Target, the bacterial Holliday junction resolvase RuvC: MLTAMRILGIDPGLAHTGFAVIDFDGQASRLLAAGQITTPAELPLPQRLKQIHDGLVAVIQEWSPDVAALENLYFCTNVRTAISVAQGRGVAILSTAQANIPLAEYSPLEIKLAVAGYGKATKQQIQKMVKTILNLESVPASDHVADSMAVALCHAHSQRYQNMIIASGVEQGVLPRRRKSRRR

Starting design, a 72-residue minibinder: MIEDLYDEARELAREYLGERAIRFEGGYLSIEYRNPDGSVSPIDLEFSPDATAEEIRRALRMARRILRRARR

A model of the two together, with the target as the first chain:
């Protein structure tokens, strides 16, 4: 019996925050809901952050995910872009902590490998794979929604791998402590 | 049963959105929240093509929670 779980994928940002809720049954993933929260540049920063927070709290309250998945914040050559992503990311992390939901973080490379099978996948290739895996009628209109689906699917892939290890009996006599609570 | 849910979504929008536009097409729902300064904060939702009536109702409740919190 494979472990089933509900995964909340988040693609955070100040102007746009994408989210996706998927059910993973141990083998396959199914989309339950996805969406995007957009905050106008004219709103003061506190109100923009409040909109993102309130939106994510509402998603969590309705769907009760077992885990949240985020992309790691990597070095950016554009400082303003890095700051605005970090602001949205901080709010997203706070929202999951308030609900006592475990957080998993993934690199862009991990997400590309999990979703498309190779690390040099383009954004369009990732979006096409997301559509196929979740059996969507079309590629998501928003890149941020697609990215939130991709990171959720990355977590499902990681969970499938862990399930395979357990089922193979590797854990029977010796208990390796390889929980992925931190990035390596 | 699904048509009743679409009617429910439109009624939810009237109750909470006022001037906000709603577009409901092919498993996609777009809700627009108008901020006090006149700007628009779009909230876009997408459902699975095989979503059950209950899953759609839950997504509509989620939309209502978002809109209610945005009013504060």
């Amino acid at each position: 019996m494979l472990t089933a779980m509900r995964i909340l994928g988040i693609d955070p940002g100040l102007a746009h925050t994408g989210f996706a809720v998927i059910d993973f049954d141990g083998q396959a993933s199914r989309l339950l809901a996805a969406g995007q929260i957009t905050t106008p540049a004219e709103l003061p920063l506190p109100q923009r952050l409040k909109q993102i927070h309130d939106g994510l709290v509402a998603v969590i309250q309705e769907w009760s995910p077992d885990v949240a998945a985020l992309e790691n914040l990597y070095f950016c050559t554009n400082v303003r872009t890095a700051i605005s992503v970090a602001q949205g990311r901080g709010v997203a992390i706070l929202s999951t902590a308030q609900a006592n939901i475990p957080l998993a973080e993934y690199s862009p490379l991990e997400i590309k490998l999990a979703v498309a099978g190779y690390g040099k996948a383009t954004k369009q290739q990732i979006q096409k794979m997301v559509k196929t895996i979740l059996n969507l009628e079309s590629v998501p209109a928003s890149d941020h929604v697609a990215d939130s689906m991709a990171v959720a699917l990355c977590h499902a892939h990681s969970q499938r791998y862990q399930n395979m290890i357990i089922a193979s009996g590797v854990e029977q006599g010796v208990l390796p402590r390889r929980r992925k609570s931190r990035r390596r | 049963m699904i048509e009743d849910l679409y009617d429910e979504a439109r009624e939810l929008a009237r109750e909470y959105l006022g001037e906000r536009a709603i577009r409901f097409e092919g498993g996609y729902l777009s809700i627009e929240y108008r901020n006090p300064d006149g700007s628009v904060s779009p909230i876009d939702l997408e459902f699975s093509p095989d979503a059950t009536a209950e899953e759609i109702r839950r997504a509509l409740r989620m939309a209502r929670r978002i809109l209610r919190r945005a009013r504060r």

The site on RuvC included a helical face running from K50 to W63, a neighbouring strand from R30 to T38, and loops around P40 and A141. Nothing was measured at the bench: all structures and outcomes here came from computational prediction. Each trial was made on the incumbent, the best design up to that point.

## Trial 1: S41→T

S41→T added a methyl group in the binder's third strand. The starting design had no reliable pose on the target, so S41 had no assignable partners. On evaluation, the variant was predicted to bind more weakly than the incumbent. It also lacked a reliable pose, leaving no contacts to explain the drop, and was discarded.

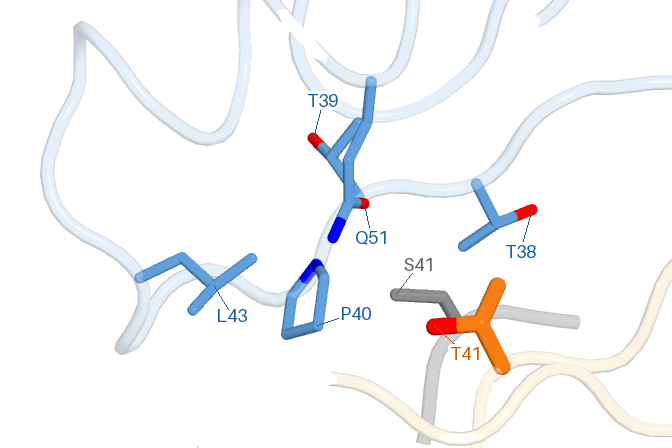
Binder S41→T with target T38, P40, L43 and Q51; in close-ups the old side chain is gray, the new one orange and target residues blue. The close-ups each come from a single predicted structure, whose polar contacts are dashed; only those that persist from model to model count as bonds in the text.

## Trial 2: R58→Q and M62→T

These substitutions removed a charge and shortened a hydrophobic side chain in the binder's second helix, where contacts were still undefined. With both, the modelled association seemed to deteriorate. The pose remained uncertain, and the loss could not be assigned to either substitution. The starting design stayed.

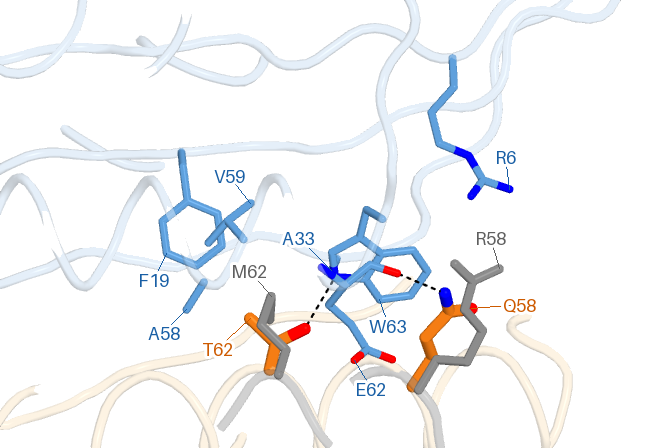
Binder R58→Q and M62→T with target R6, F19, V59, E62 and W63.

## Trial 3: D44→E

D44→E lengthened an acidic side chain in the binder's third strand, again with no known partner. The predicted binding outlook was likely neutral. The model still could not place the binder with confidence, and D44 was retained.

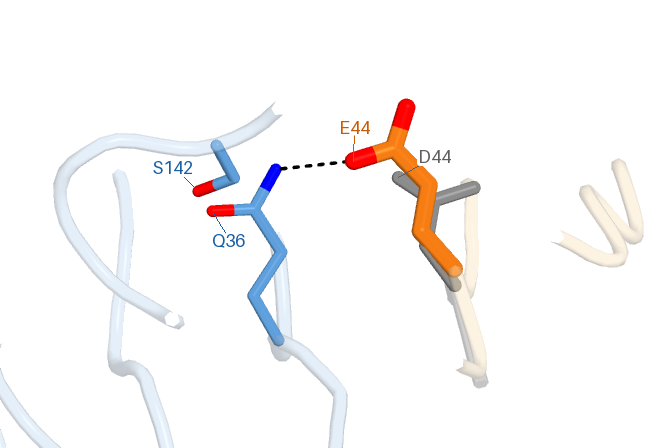
Binder D44→E with target Q36 and S142.

## Trial 4: A59→V

Binder A59, in the second helix, likewise had no established contacts. Given A59→V, the variant was expected to surpass the incumbent in binding. A confident pose emerged, with the valine against target W63. The larger hydrophobic group may have helped seat the helix beside that aromatic ring. This variant became the incumbent.

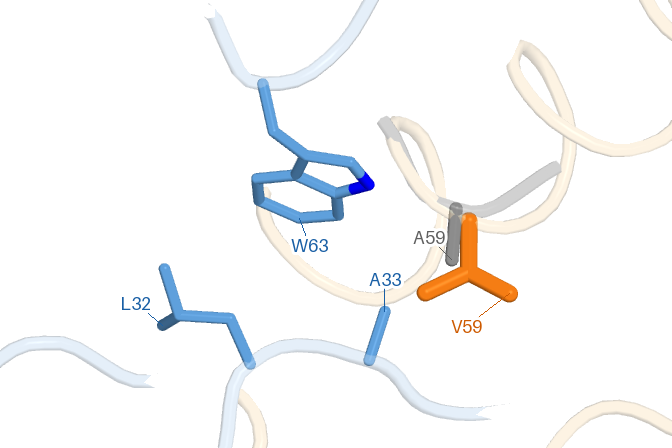
Binder A59→V with target L32, A33 and W63.

## Trial 5: E55→F

E55→F put an aromatic ring in the binder's second helix, where the glutamate had formed a salt bridge with target R30. Binding was expected to decrease sharply relative to the incumbent. The pose was no longer reliable. Losing the charge pair, adding bulk, or both probably unsettled it, so E55 stayed.

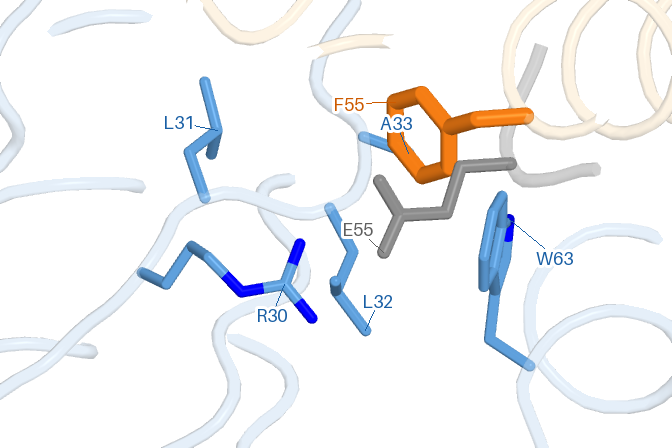
Binder E55→F with target R30, L31, L32 and W63.

## Trial 6: S41→Y

In the incumbent, binder S41 hydrogen-bonded to target Q51. When S41→Y was evaluated, the variant was predicted to bind far more weakly. No dependable pose remained. Tyrosine has a hydroxyl too, but carries it much farther out, on a ring that plausibly did not fit. It was rejected.

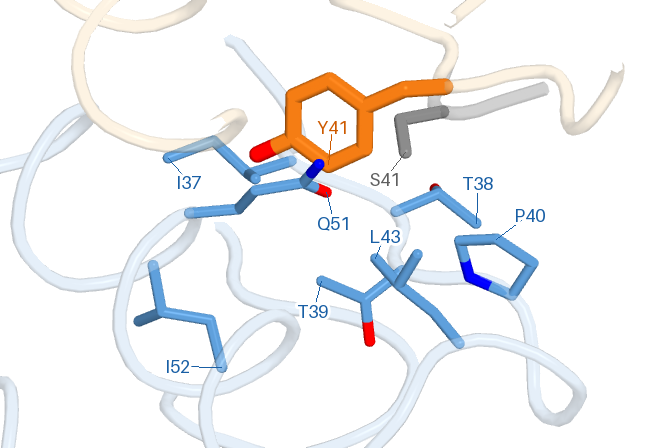
Binder S41→Y, laid onto the earlier design's pose, with target T38, P40, L43 and Q51.

## Trial 7: S48→A

Binder S48, in the loop after the third strand, only grazed target R30, L31 and L32. With S48→A, the predicted association seemed to improve. The alanine rested against target L31, suggesting that a nonpolar side chain suited this leucine better than a hydroxyl did. A48 joined V59 in the incumbent.

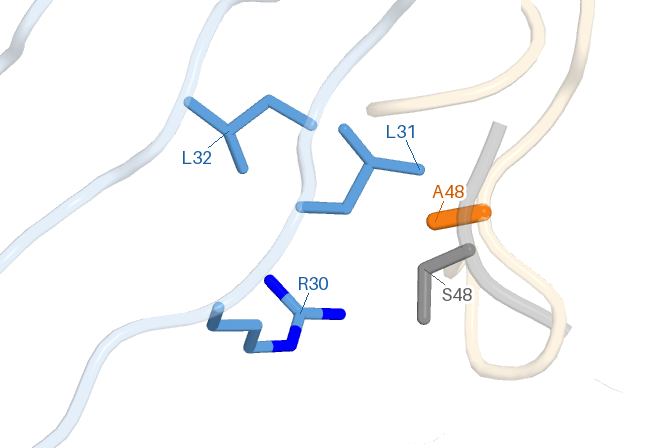
Binder S48→A with target R30, L31 and L32.

## Trial 8: I43→S

Binder I43, in the third strand, made only glancing contact with target Q36 and I37. For I43→S, the predicted outlook was likely strongly negative. The model lost confidence in the pose, a larger effect than those faint contacts explained. Isoleucine favors strands and may have supported the binder's own fold. I43 was kept.

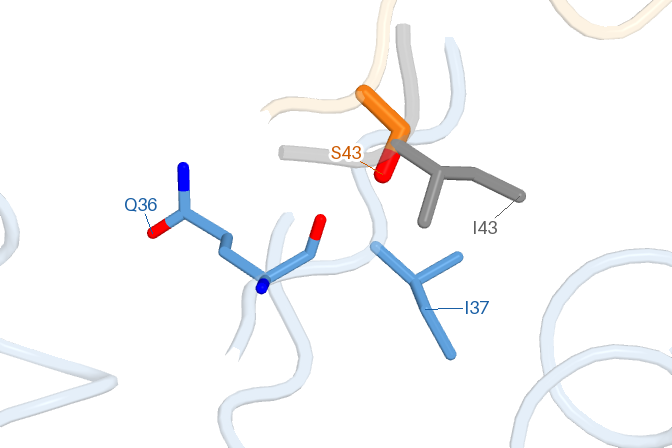
Binder I43→S, laid onto the earlier design's pose, with target Q36 and I37.

## Trial 9: R58→D

Binder R58 lay against target E62 and W63, forming a salt bridge with E62 and a hydrogen bond to its backbone, although it sat near the like-charged target R6. Given R58→D, the variant was expected to fall far short of the incumbent. It had no trustworthy pose. Aspartate probably lacked the reach for these contacts and faced repulsion from E62. The arginine stayed; the earlier loss with glutamine was consistent with its importance, though confounded by M62→T.

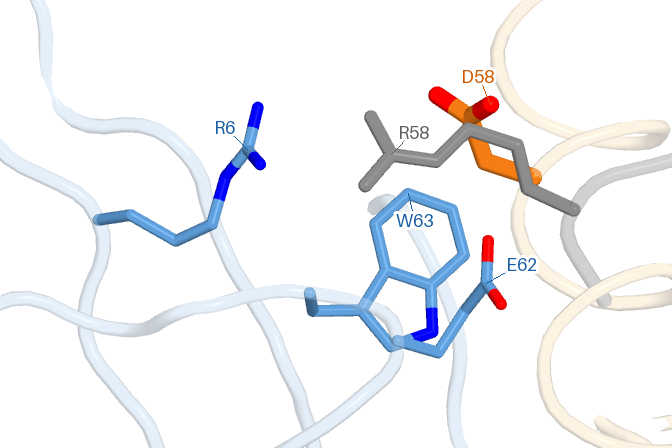
Binder R58→D, laid onto the earlier design's pose, with target R6, E62 and W63.

## Trial 10: A70→W

Near the end of the second helix, binder A70 just brushed target K50 and D54. Once A70→W was introduced, binding was expected to increase. The tryptophan packed against target I37, Q51 and D54 and hydrogen-bonded to the Q51 backbone. Covering surface that alanine could not reach apparently outweighed the loss of a salt bridge between binder R69 and target D54. W70 was carried forward.

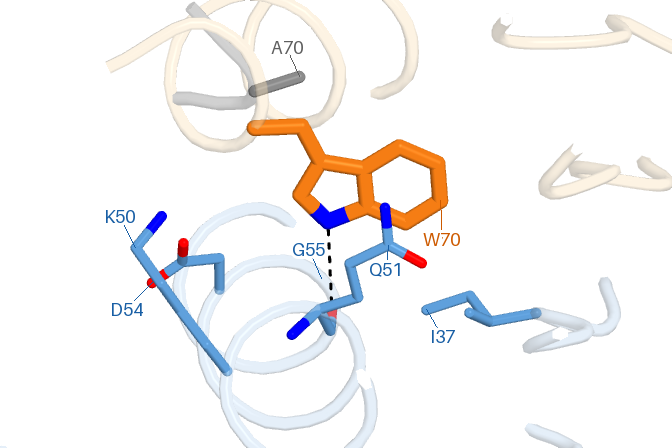
Binder A70→W with target I37, K50, Q51 and D54.

## Trial 11: R65→I

Binder R65, in the same helix, packed against target A58, Q61 and E62 and formed a salt bridge with E62. On evaluation, R65→I was predicted to bind about as strongly as the incumbent. Isoleucine kept only the A58 contact, while binder R69 regained its salt bridge with target D54, possibly in compensation. The incumbent was unchanged.

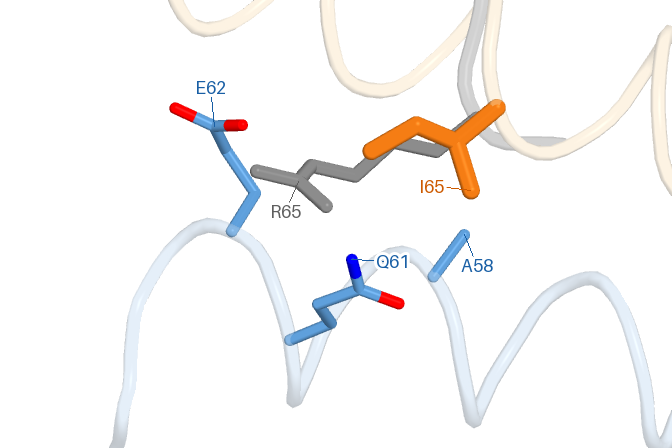
Binder R65→I with target A58, Q61 and E62.

## Trial 12: A48→I and R69→M

Binder A48 touched target L31. Binder R69, in the second helix, lay on target D54 and V57, hydrogen-bonded to Q61, and bonded through its backbone to K50. With A48→I and R69→M, the modelled association seemed to hold.

I48 spread across target L31, L32 and A33, and M69 across D54, V57 and A58. Binder Y28 gained contacts with target A141 and S142, and binder M62 with target A33. However, position 69 lost its hydrogen bonds, binder D50 its bonds to target R30, and binder W70 its packing on target D54. Gains and losses perhaps cancelled. Neither substitution was adopted.

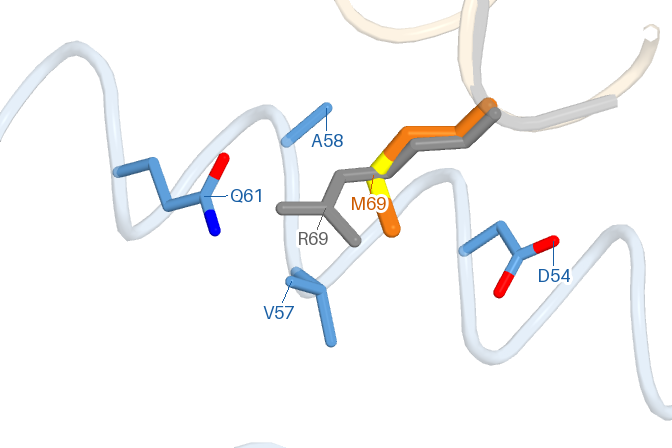
Binder R69→M with target D54, V57, A58 and Q61.

## Trial 13: E46→L and R69→Q

Binder E46, in the third strand, paired backbone to backbone with target A34, packed on A34 and P140, and hydrogen-bonded to the A141 backbone. Binder R69 still touched target K50, D54, V57 and Q61. For E46→L with R69→Q, the predicted outlook was likely positive.

L46 kept only the A34 pairing and packing, while binder Y28 took up a hydrogen bond to the target A141 backbone. Q69 retained the K50 bond and D54 packing. Leucine may have suited the nonpolar surroundings of A34, but the contacts did not clearly explain the gain, and neither substitution was tested alone. Both entered the incumbent.

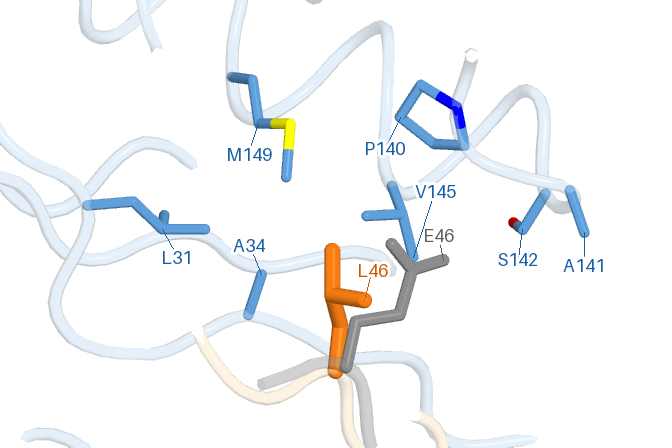
Binder E46→L with target A34, P140, A141 and M149.

## Trial 14: D44→E and F47→Y

Binder D44 packed on target Q36 and paired with its backbone; binder F47, in the following loop, had no consistent target partner. Given D44→E and F47→Y, the variant was expected to fall short of the incumbent. E44 kept the pairing but lost the packing, and Y47 merely skimmed target L31 and L32. Hydrogen bonds from binder Y28 to target A141 and binder D50 to target R30 disappeared, suggesting a shifted fit. D44→E had been neutral alone, but without a reliable pose, so the cause remained unresolved. Both were dropped.

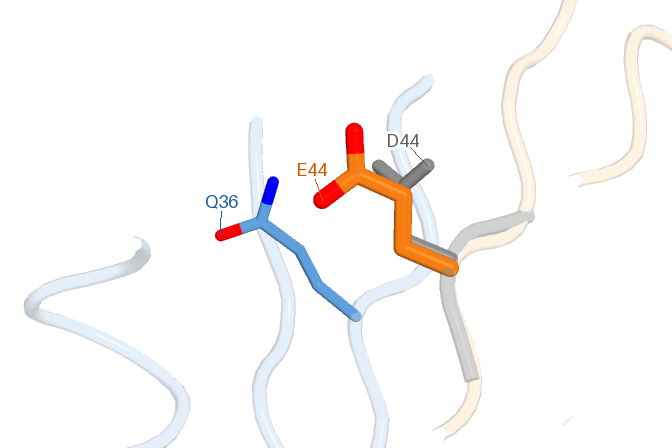
Binder D44→E with target Q36.

## Trial 15: S41→T

S41→T was now tested in a design where the serine hydrogen-bonded to target Q51. Binding was expected to stay level with the incumbent. Threonine preserved that bond and packed on target P40 and Q51, while binder Y28 exchanged its bond to target A141 for packing on V145. The contrast with trial 1 suggested that threonine's effect depended on the rest of the design. S41 stayed.

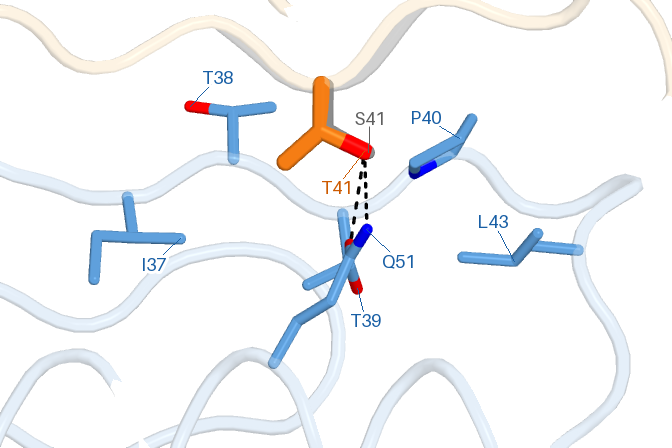
Binder S41→T with target T38, P40, L43 and Q51.

## What the predictions favored

The best design came from trial 13 and carried E46→L, S48→A, A59→V, R69→Q and A70→W: MIEDLYDEARELAREYLGERAIRFEGGYLSIEYRNPDGSVSPIDLLFAPDATAEEIRRVLRMARRILRQWRR

It had a confidently modelled interface and was predicted to bind far better than the start.

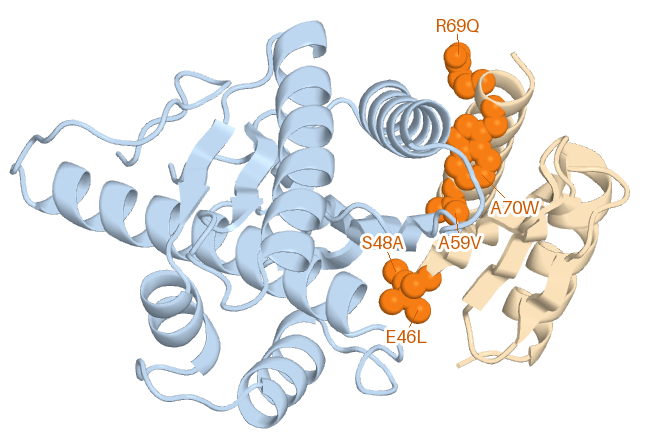
The final complex, with the target pale blue, the binder pale orange and side chains that differ from the start as orange spheres.

The predictions favored a binder strand paired with the target's exposed strand: binder P42, D44 and L46 made backbone hydrogen bonds with target T38, Q36 and A34. Around that pairing, they favored a small hydroxyl-bearing residue at binder 41 for target Q51, isoleucine at 43, and a nonpolar residue at 48 for target L31.

The binder's second helix carried much of the remaining interface. The model preferred an acid at binder 55 for target R30, arginine at 58 for target E62 and W63, and tryptophan at 70 for target I37 and Q51. Binder M62 and I66 supplied hydrophobic packing around target F19, V59 and A58. Valine at binder 59 was favored too, although its W63 contact was not evident in the final model. Binder position 65 tolerated losing its charge.

The substitutions to avoid, on these predictions, were a bulky ring at binder 41 or 55, a small polar residue at 43, and charge reversal at 58. Extra packing was not enough by itself, as it brought no predicted gain where polar contacts were lost alongside it.